# Substitutions in an antibody Fv directed at a Bifidobacteriaceae toxin

The site on this Bifidobacteriaceae toxin posed a problem of mixed chemistry: nonpolar side chains on its strands lay among acidic and basic groups, which are costly to bury without a partner. All structures and binding effects described here were computed, and none has been tested experimentally.

Target sequence: MNIFPSALKHGITPEQSVYVVEHALKIYELDNDPLKLLYLGADDKGTLLEVIATQTKYGHTIIHSMKMRTQYKKLLNTKRR

Starting Fv: VH: EVQLQQSGAELVKPGASVKLSCTASGFPIDAFYMHWVKQRPEQGLEWIGRISASSGKAKYDPKFQGKATITADTSSNTAYLQLSSLTSEDTAVYYCAREFLAFYWGQGTTLTVSS VL: DIVLTQSQKFMSTSVGDRVSVTCKASQNILMMLAWYQQKPGQSPKALIYSADLRESGVPDRFTGSGSGTDFTLTISNVQSEDLAEYFCQQLLKSPYTFGGGTKLEIK

Folding the sequences together gives this model.
């Protein structure tokens, strides 16, 4: 898993971001060709994060990570399926 | 310093083709998507397409299929927009941009198609 | 295609005022919206990314808000140098379409 410097801009460690990508509560496909994904989830200490990853020449790469904003937290309250 | 330097203004006749260039400095273009945008006063900003410089694969708005060809040369760190069969409707300012979570724009190239 | 509508084509204001530029998307774009400022004779400059995140170096009088389909760029304490056209853009999926623009004039 590759991480761009832009993913460190909001004080989220690479380990926090990778944890959310691997244990996401919800995943949204934003675009394809290349694949761009929004991951919503918690890190190993329960902090809710929003993480964006896209395909680059280095493989699947985390390009943005921050504490989850309220607008995205509402998506976690959506009833399953 | 991150910069996108575009080629100079072009004056061309209807029916010709033109190839505009956009050279990046401060970052490698094969790590990003490079985009082209057309601007006319009455039609605003129109997204033309993008290229992955690493794969050479381009994607276009259907309105520009057959009109525009986007290519890239990673060795010169340059993206290109070729426009074919030029008409007066192709008179515009053309921008290249690097995508991230927003577009970061070059200075623009003015193309004038005139008899 | 996702259509972005900026219903105000022109706005006129005075130094020190507060103005709001609106952008409505034809479908839910989450928070995948950017705002640009284009001064006369210049290329667009990114002000806001991801709906409400301010680009580095952009004055804090520029504020983005909204999500889903309804978005607003608010300029508080308008300055003479804010004379520009303002565009929204969606970055959810290609084609990455733009709003029609709002020209801000300052008296």
């Amino acid at each position: 898993m590759n991480i761009f410097p832009s993913a460190l801009k909001h004080g989220i460690t690479p380990e926090q971001s990778v944890y959310v990508v691997e244990h996401a509560l919800k995943i949204y496909e934003l675009d394809n060709d290349p694949l761009k994904l929004l991951y919503l989830g918690a890190d190993d200490k329960g902090t809710l994060l929003e993480v964006i990853a896209t395909q680059t020449k280095y493989g699947h790469t985390i390009i943005h990570s921050m504490k989850m904003r309220t607008q995205y937290k509402k998506l976690l309250n959506t009833k399953r399926r | 310093e991150v910069q996108l330097q575009q080629s100079g203004a072009e004056l061309v006749k209807p029916g010709a083709s033109v190839k505009l260039s956009c050279t990046a400095s401060g970052f490698p273009i094969d790590a990003f998507y490079m985009h082209w945008v057309k601007q006319r006063p009455e039609q605003g900003l129109e997204w033309i397409g993008r290229i992955s410089a690493s794969s050479g694969k381009a994607k276009y708005d259907p309105k520009f299929q057959g009109k525009a060809t986007i290519t890239a040369d990673t060795s010169s760190n340059t993206a290109y927009l070729q426009l074919s069969s030029l008409t007066s409707e192709d008179t515009a300012v053309y921008y290249c941009a690097r995508e991230f979570l927003a577009f970061y724009w070059g200075q623009g190239t003015t193309l004038t198609v005139s008899s | 295609d996702i259509v972005l509508t900026q219903s105000q084509k022109f706005m006129s204001t005075s130094v020190g005022d507060r103005v709001s530029v609106t952008c409505k998307a034809s479908q839910n774009i989450l928070m995948m919206l950017a705002w640009y400022q284009q001064k006369p004779g210049q290329s667009p400059k990114a002000l806001i990314y991801s709906a409400d995140l301010r680009e580095s170096g952009v004055p804090d009088r520029f504020t983005g808000s909204g999500s889903g389909t309804d978005f607003t760029l608010t300029i508080s304490n308008v300055q003479s140098e804010d004379l520009a056209e303002y565009f929204c853009q969606q970055l959810l999926k290609s084609p990455y379409t733009f709003g029609g623009g709002t020209k801000l004039e300052i008296k």

Residues were numbered sequentially along each chain, not by an antibody convention. Each step was compared with the parent, the best design up to that point.

## Step 1. Heavy-chain Asp30 to Trp

Tryptophan in place of heavy-chain Asp30, in CDR-H1, was predicted to come out behind the parent. The aspartate had formed a salt bridge with target Lys57. The indole lay against Lys57 and neighboring Tyr58, but the added surface apparently did not repay the lost charge pair.

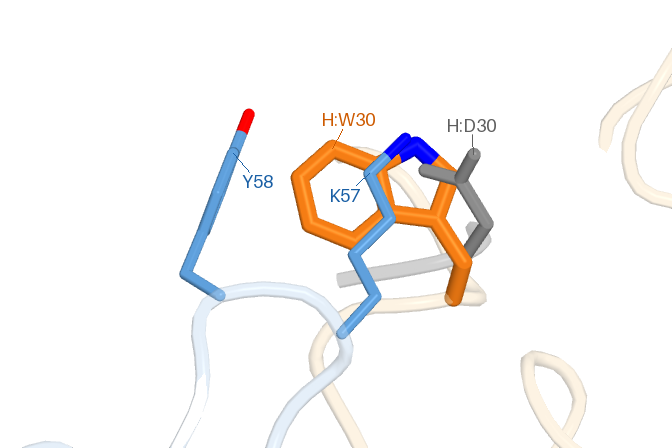
Tryptophan in place of heavy-chain Asp30 near target Lys57 and Tyr58, with the old side chain gray, the new one orange and target residues blue. Only one of the repeated predictions is pictured each time, with dashes for its possible hydrogen bonds; some don't hold up in repeat predictions, and the text doesn't count them.

## Step 2. Heavy-chain Leu101 to Arg

Arginine in place of heavy-chain Leu101, in CDR-H3, gave what was likely a far poorer binder. Leucine had rested on target His64, whereas arginine lay against target Lys9. Nonpolar packing was thus exchanged for a probable repulsion between positive charges.

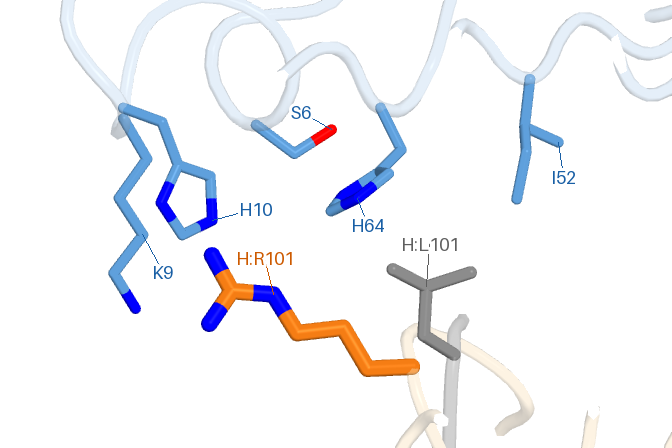
Arginine in place of heavy-chain Leu101, with target Ser6, Lys9, His10, Ile52 and His64.

## Step 3. Heavy-chain Leu101 to Ala

Relative to the parent, alanine in place of heavy-chain Leu101 made the modeled interaction much weaker. The variant could not be placed reliably on the target. A methyl group was presumably too short to reach target His64, suggesting that the position needed bulk as well as neutrality.

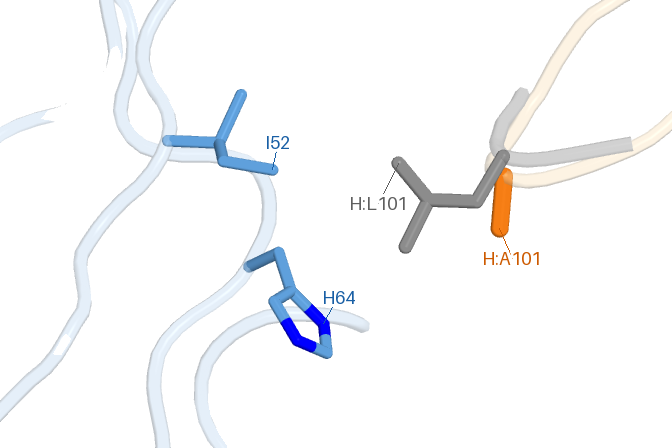
Alanine in place of heavy-chain Leu101, overlaid on the parent's pose, with target Ile52 and His64.

## Step 4. Heavy-chain Ser54 to Asp; light-chain Lys93 to Arg

Aspartate in place of heavy-chain Ser54, together with arginine in place of light-chain Lys93, strengthened the predicted interaction. In CDR-H2, serine had only grazed target Lys57, while aspartate settled against it. In CDR-L3, arginine lay against target Asp31, as lysine had. Each faced an opposite charge, but neither was tested alone. Both were carried forward.

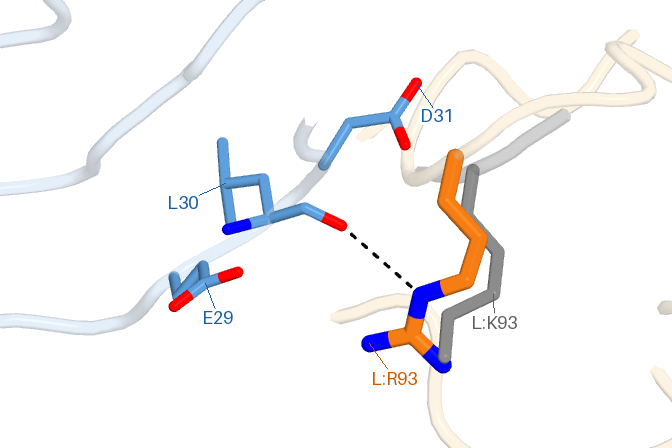
Arginine in place of light-chain Lys93, with target Glu29, Leu30 and Asp31.

## Step 5. Heavy-chain Arg50 to Lys and Lys59 to Thr; light-chain Asp52 to Pro

With lysine in place of heavy-chain Arg50, threonine in place of heavy-chain Lys59 and proline in place of light-chain Asp52, computed binding fell sharply. No dependable pose emerged. In the parent, Arg50 had hydrogen-bonded to the backbone of target Asp33, Lys59 had brushed the same loop, and Asp52 had formed a salt bridge with target Arg69. Disturbing both polar regions may have been too much, although individual costs were unresolved.

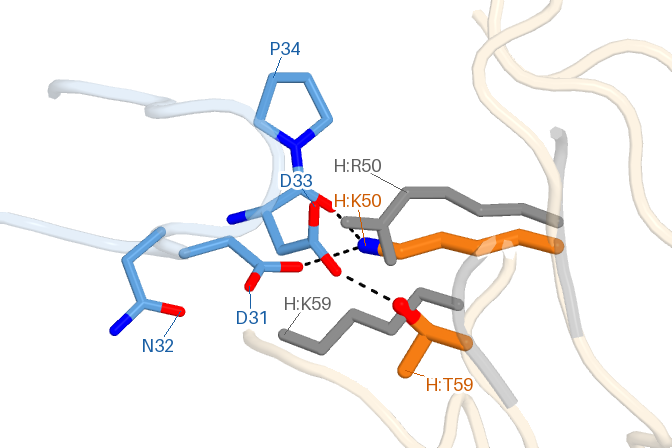
Lysine in place of heavy-chain Arg50 and threonine in place of heavy-chain Lys59, with target Asp31, Asn32, Asp33 and Pro34.

## Step 6. Light-chain Leu92 to His

With histidine in place of light-chain Leu92, in CDR-L3, the Fv ended up binding better in the model. Histidine kept the packing on target Leu30 and added a hydrogen bond to its backbone, plausibly an advantage at a partly polar strand. Heavy-chain Arg50 gained a bond to the backbone of target Asn32, while light-chain Arg93 left target Asp31. This variant became the parent.

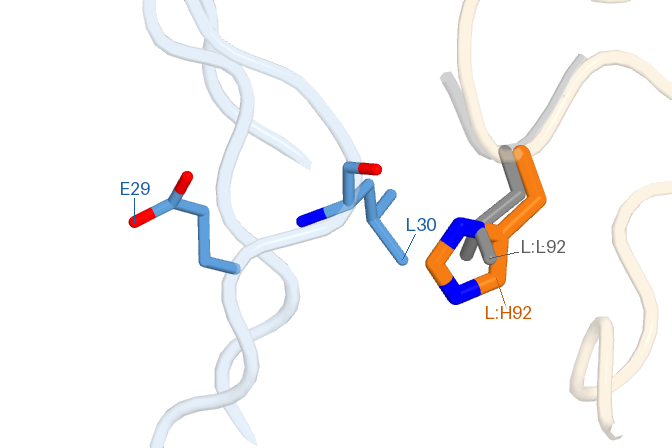
Histidine in place of light-chain Leu92, with target Glu29 and Leu30.

## Step 7. Light-chain Leu53 to Asn

Asparagine in place of light-chain Leu53, in CDR-L2, was expected to trail the parent. Leucine had covered target Met66 and Arg69; asparagine instead hydrogen-bonded to target His10. That bond seemed insufficient to replace the packing, and heavy-chain contacts with target Asn32 and Asp33 were also lost.

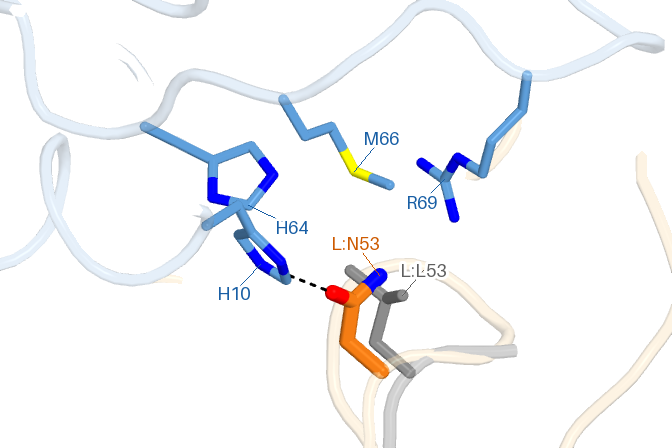
Asparagine in place of light-chain Leu53, with target His10, His64, Met66 and Arg69.

## Step 8. Heavy-chain Phe100 to Pro; light-chain Ser50 to Thr and Ser94 to Ala

Proline in place of heavy-chain Phe100, threonine in place of light-chain Ser50 and alanine in place of light-chain Ser94 gave a binder likely on par with the parent. Proline traded target Phe4 and Ser6 for Ile63. Threonine preserved the hydrogen bonding to target Arg69, and alanine still held target Asp31 through its backbone despite losing the hydroxyl. These partial replacements may explain the tolerance. None was retained.

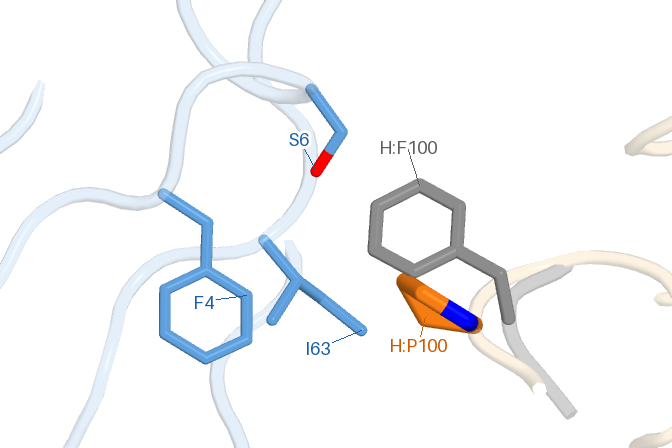
Proline in place of heavy-chain Phe100, with target Phe4, Ser6 and Ile63.

## Step 9. Heavy-chain Phe32 to Tyr

Tyrosine in place of heavy-chain Phe32, in CDR-H1, made the predicted interaction neither stronger nor weaker. Phenylalanine had lacked a consistent partner, whereas tyrosine met target Phe4. Nearby, heavy-chain Tyr33 and Phe100 reached target Thr54, and Phe100 left target Ser6. The rearrangement brought no evident benefit, and the parent was kept.

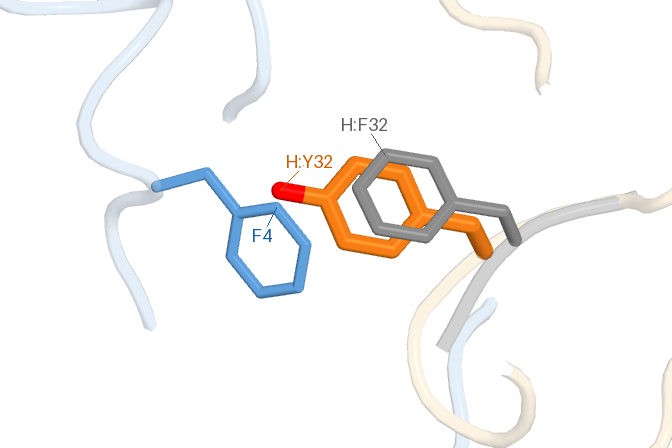
Tyrosine in place of heavy-chain Phe32, with target Phe4.

## Step 10. Heavy-chain Leu101 to Lys; light-chain Tyr96 to Pro

Lysine in place of heavy-chain Leu101, combined with proline in place of light-chain Tyr96, greatly weakened the modeled interaction. Lysine gave up packing on target Ile52 and His64 and, like arginine earlier, approached target Lys9. Proline removed the CDR-L3 tyrosine's hydrogen bond to target Asp31. Either change could have contributed.

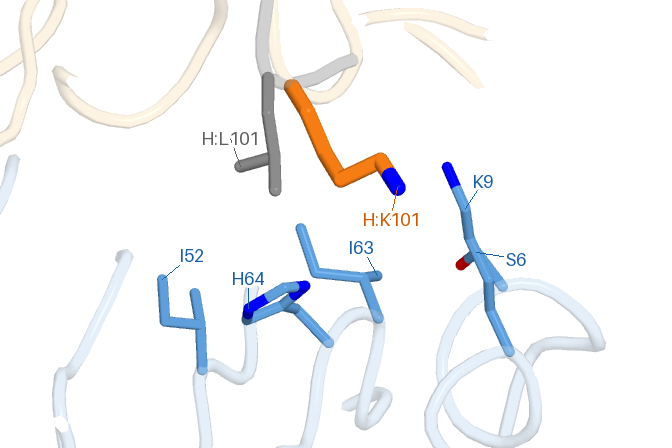
Lysine in place of heavy-chain Leu101, with target Ser6, Lys9, Ile52, Ile63 and His64.

## Step 11. Heavy-chain Asp30 to Glu; light-chain Met32 to Tyr and Leu53 to Glu

With glutamate in place of heavy-chain Asp30, tyrosine in place of light-chain Met32 and glutamate in place of light-chain Leu53, predicted binding dropped steeply. The pose was uncertain. Asp30 had paired with target Lys57, Met32 had fitted against target Leu30 and Ile52, and Leu53 had covered target Met66. A rigid ring or a charge may have suited those nonpolar surfaces poorly, but neither was isolated.

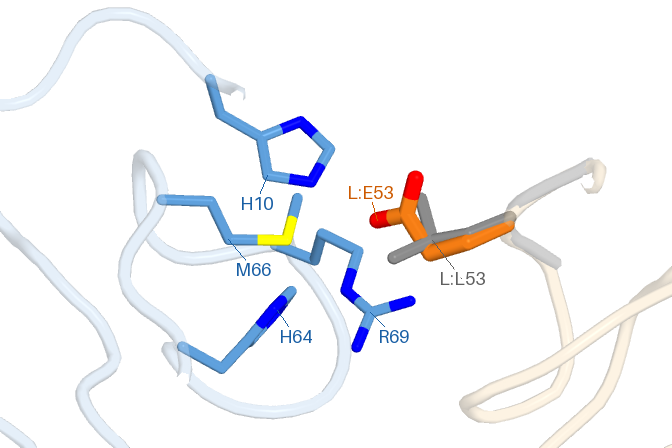
Glutamate in place of light-chain Leu53, overlaid on the parent's pose, with target His10, His64, Met66 and Arg69.

## Step 12. Light-chain Leu30 to Val and Leu53 to Met

Given valine in place of light-chain Leu30 and methionine in place of light-chain Leu53, the Fv bound far worse in the model. No convincing pose was found. The leucines had contacted target Tyr28 and Tyr72, and target Met66 and Arg69, respectively. Both replacements were nonpolar, so shape may have mattered, though the contacts did not establish a cause.

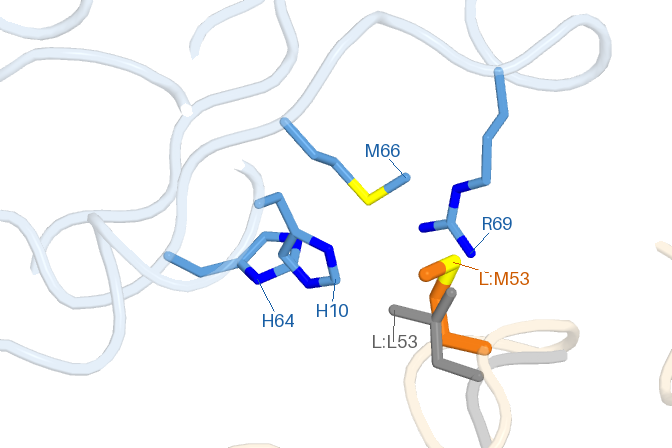
Methionine in place of light-chain Leu53, with target His10, His64, Met66 and Arg69.

## Step 13. Heavy-chain Leu101 to Met

Methionine in place of heavy-chain Leu101 was predicted to come out level with the parent. It maintained contact with target Ile52 and His64 and also reached Ile63, consistent with a need for a sizable, uncharged side chain. Leucine remained in the parent.

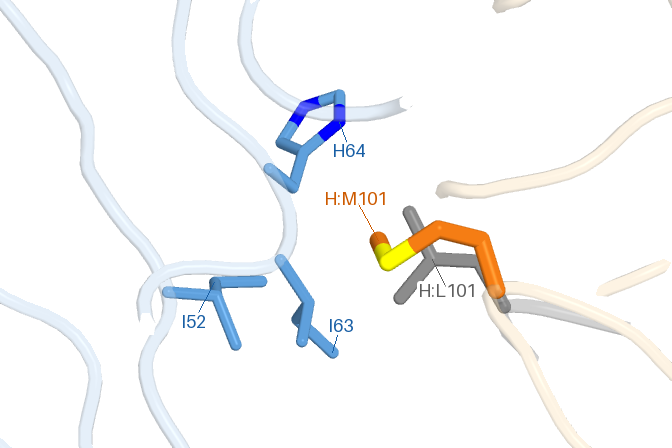
Methionine in place of heavy-chain Leu101, with target Ile52, Ile63 and His64.

## Step 14. Heavy-chain Ala31 to Asp, Tyr33 to Leu and Leu101 to Met

In the heavy chain, aspartate in place of Ala31, leucine in place of Tyr33 and methionine in place of Leu101 gave what was likely a better binder. Alanine had scarcely reached target Phe4; aspartate formed a salt bridge with target Lys57 and a hydrogen bond with target Tyr58. Leucine stayed on target Pro34 but lost tyrosine's bond to the target Gln55 backbone, and methionine preserved the earlier packing.

Elsewhere, heavy-chain Lys59 engaged target Asp31 and Asn32, while light-chain His92 lost its hydrogen bond. Since methionine alone had been neutral, the gain plausibly involved the CDR-H1 pair. All three substitutions were carried forward.

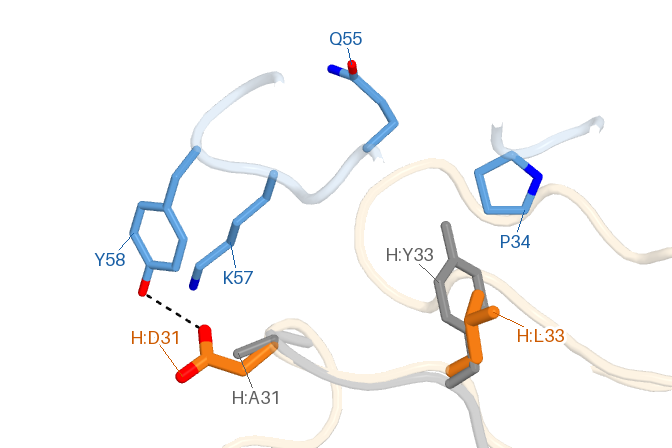
Aspartate in place of heavy-chain Ala31 and leucine in place of heavy-chain Tyr33, with target Pro34, Gln55, Lys57 and Tyr58.

## Step 15. Heavy-chain Leu33 to Asn

Asparagine in place of heavy-chain Leu33 left the predicted interaction essentially unchanged. It too rested on target Pro34, suggesting that this contact tolerated polarity. Heavy-chain Ala53 gained a backbone hydrogen bond with target Lys57, while heavy-chain Lys59 lost its salt bridge to target Asp31. The parent was kept.

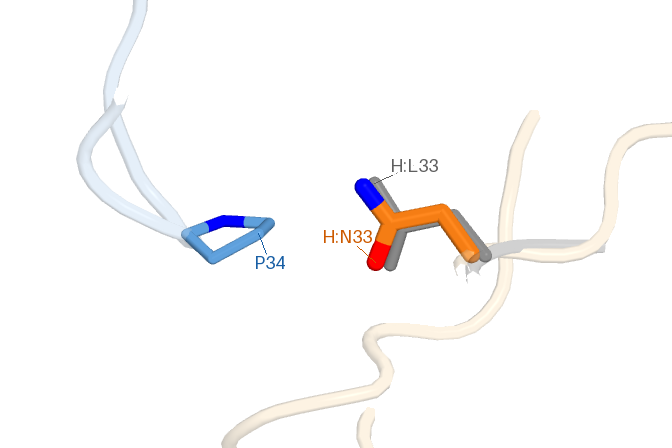
Asparagine in place of heavy-chain Leu33, with target Pro34.

## Step 16. Light-chain Leu30 to Trp and Ser94 to Asp

With tryptophan in place of light-chain Leu30 and aspartate in place of light-chain Ser94, computed binding went down markedly. The Fv adopted a different pose, with tryptophan on target His10, away from target Tyr28 and Tyr72. Serine's hydrogen bonding to target Asp31 vanished. Excess bulk, repulsion between aspartates or both could have displaced the Fv.

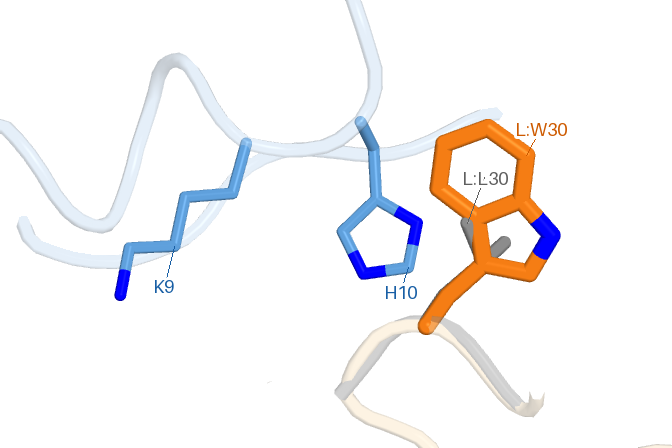
Tryptophan in place of light-chain Leu30, with target Lys9 and His10 and the parent overlaid on the new pose.

## The final design and the requirements of the site

The best design came from step 14 and was predicted to bind far better than the starting Fv, with a confidently modeled interface. It carried heavy-chain Asp31, Leu33, Asp54 and Met101, and light-chain His92 and Arg93.

Final Fv: VH: EVQLQQSGAELVKPGASVKLSCTASGFPIDDFLMHWVKQRPEQGLEWIGRISADSGKAKYDPKFQGKATITADTSSNTAYLQLSSLTSEDTAVYYCAREFMAFYWGQGTTLTVSS VL: DIVLTQSQKFMSTSVGDRVSVTCKASQNILMMLAWYQQKPGQSPKALIYSADLRESGVPDRFTGSGSGTDFTLTISNVQSEDLAEYFCQQLHRSPYTFGGGTKLEIK

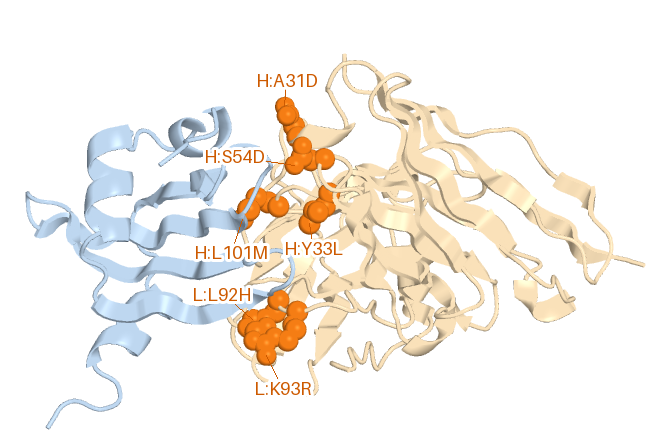
The final complex, with the target pale blue, the Fv pale orange and side chains differing from the start as orange spheres.

The predictions favored acidic residues around target Lys57, supplied by heavy-chain Asp30, Asp31 and Asp54. The target loop at Asp31 to Asp33 suited cations and hydrogen-bond donors: heavy-chain Arg50 and Lys59, and light-chain Ser94 and Tyr96. Light-chain Asp52 and heavy-chain Glu99 paired with target Arg69 and Lys36, respectively.

Among these polar contacts, the models favored leucine or methionine at heavy-chain 101, against target Ile52 and His64, and histidine at light-chain 92, against target Leu30. Light-chain Leu30, Met32 and Leu53 appeared best preserved, although only Leu53 was varied alone. The predictions argued against a cation or a very small residue at heavy-chain 101, and against trading the salt bridge at heavy-chain 30 for aromatic bulk or the packing at light-chain 53 for a hydrogen bond.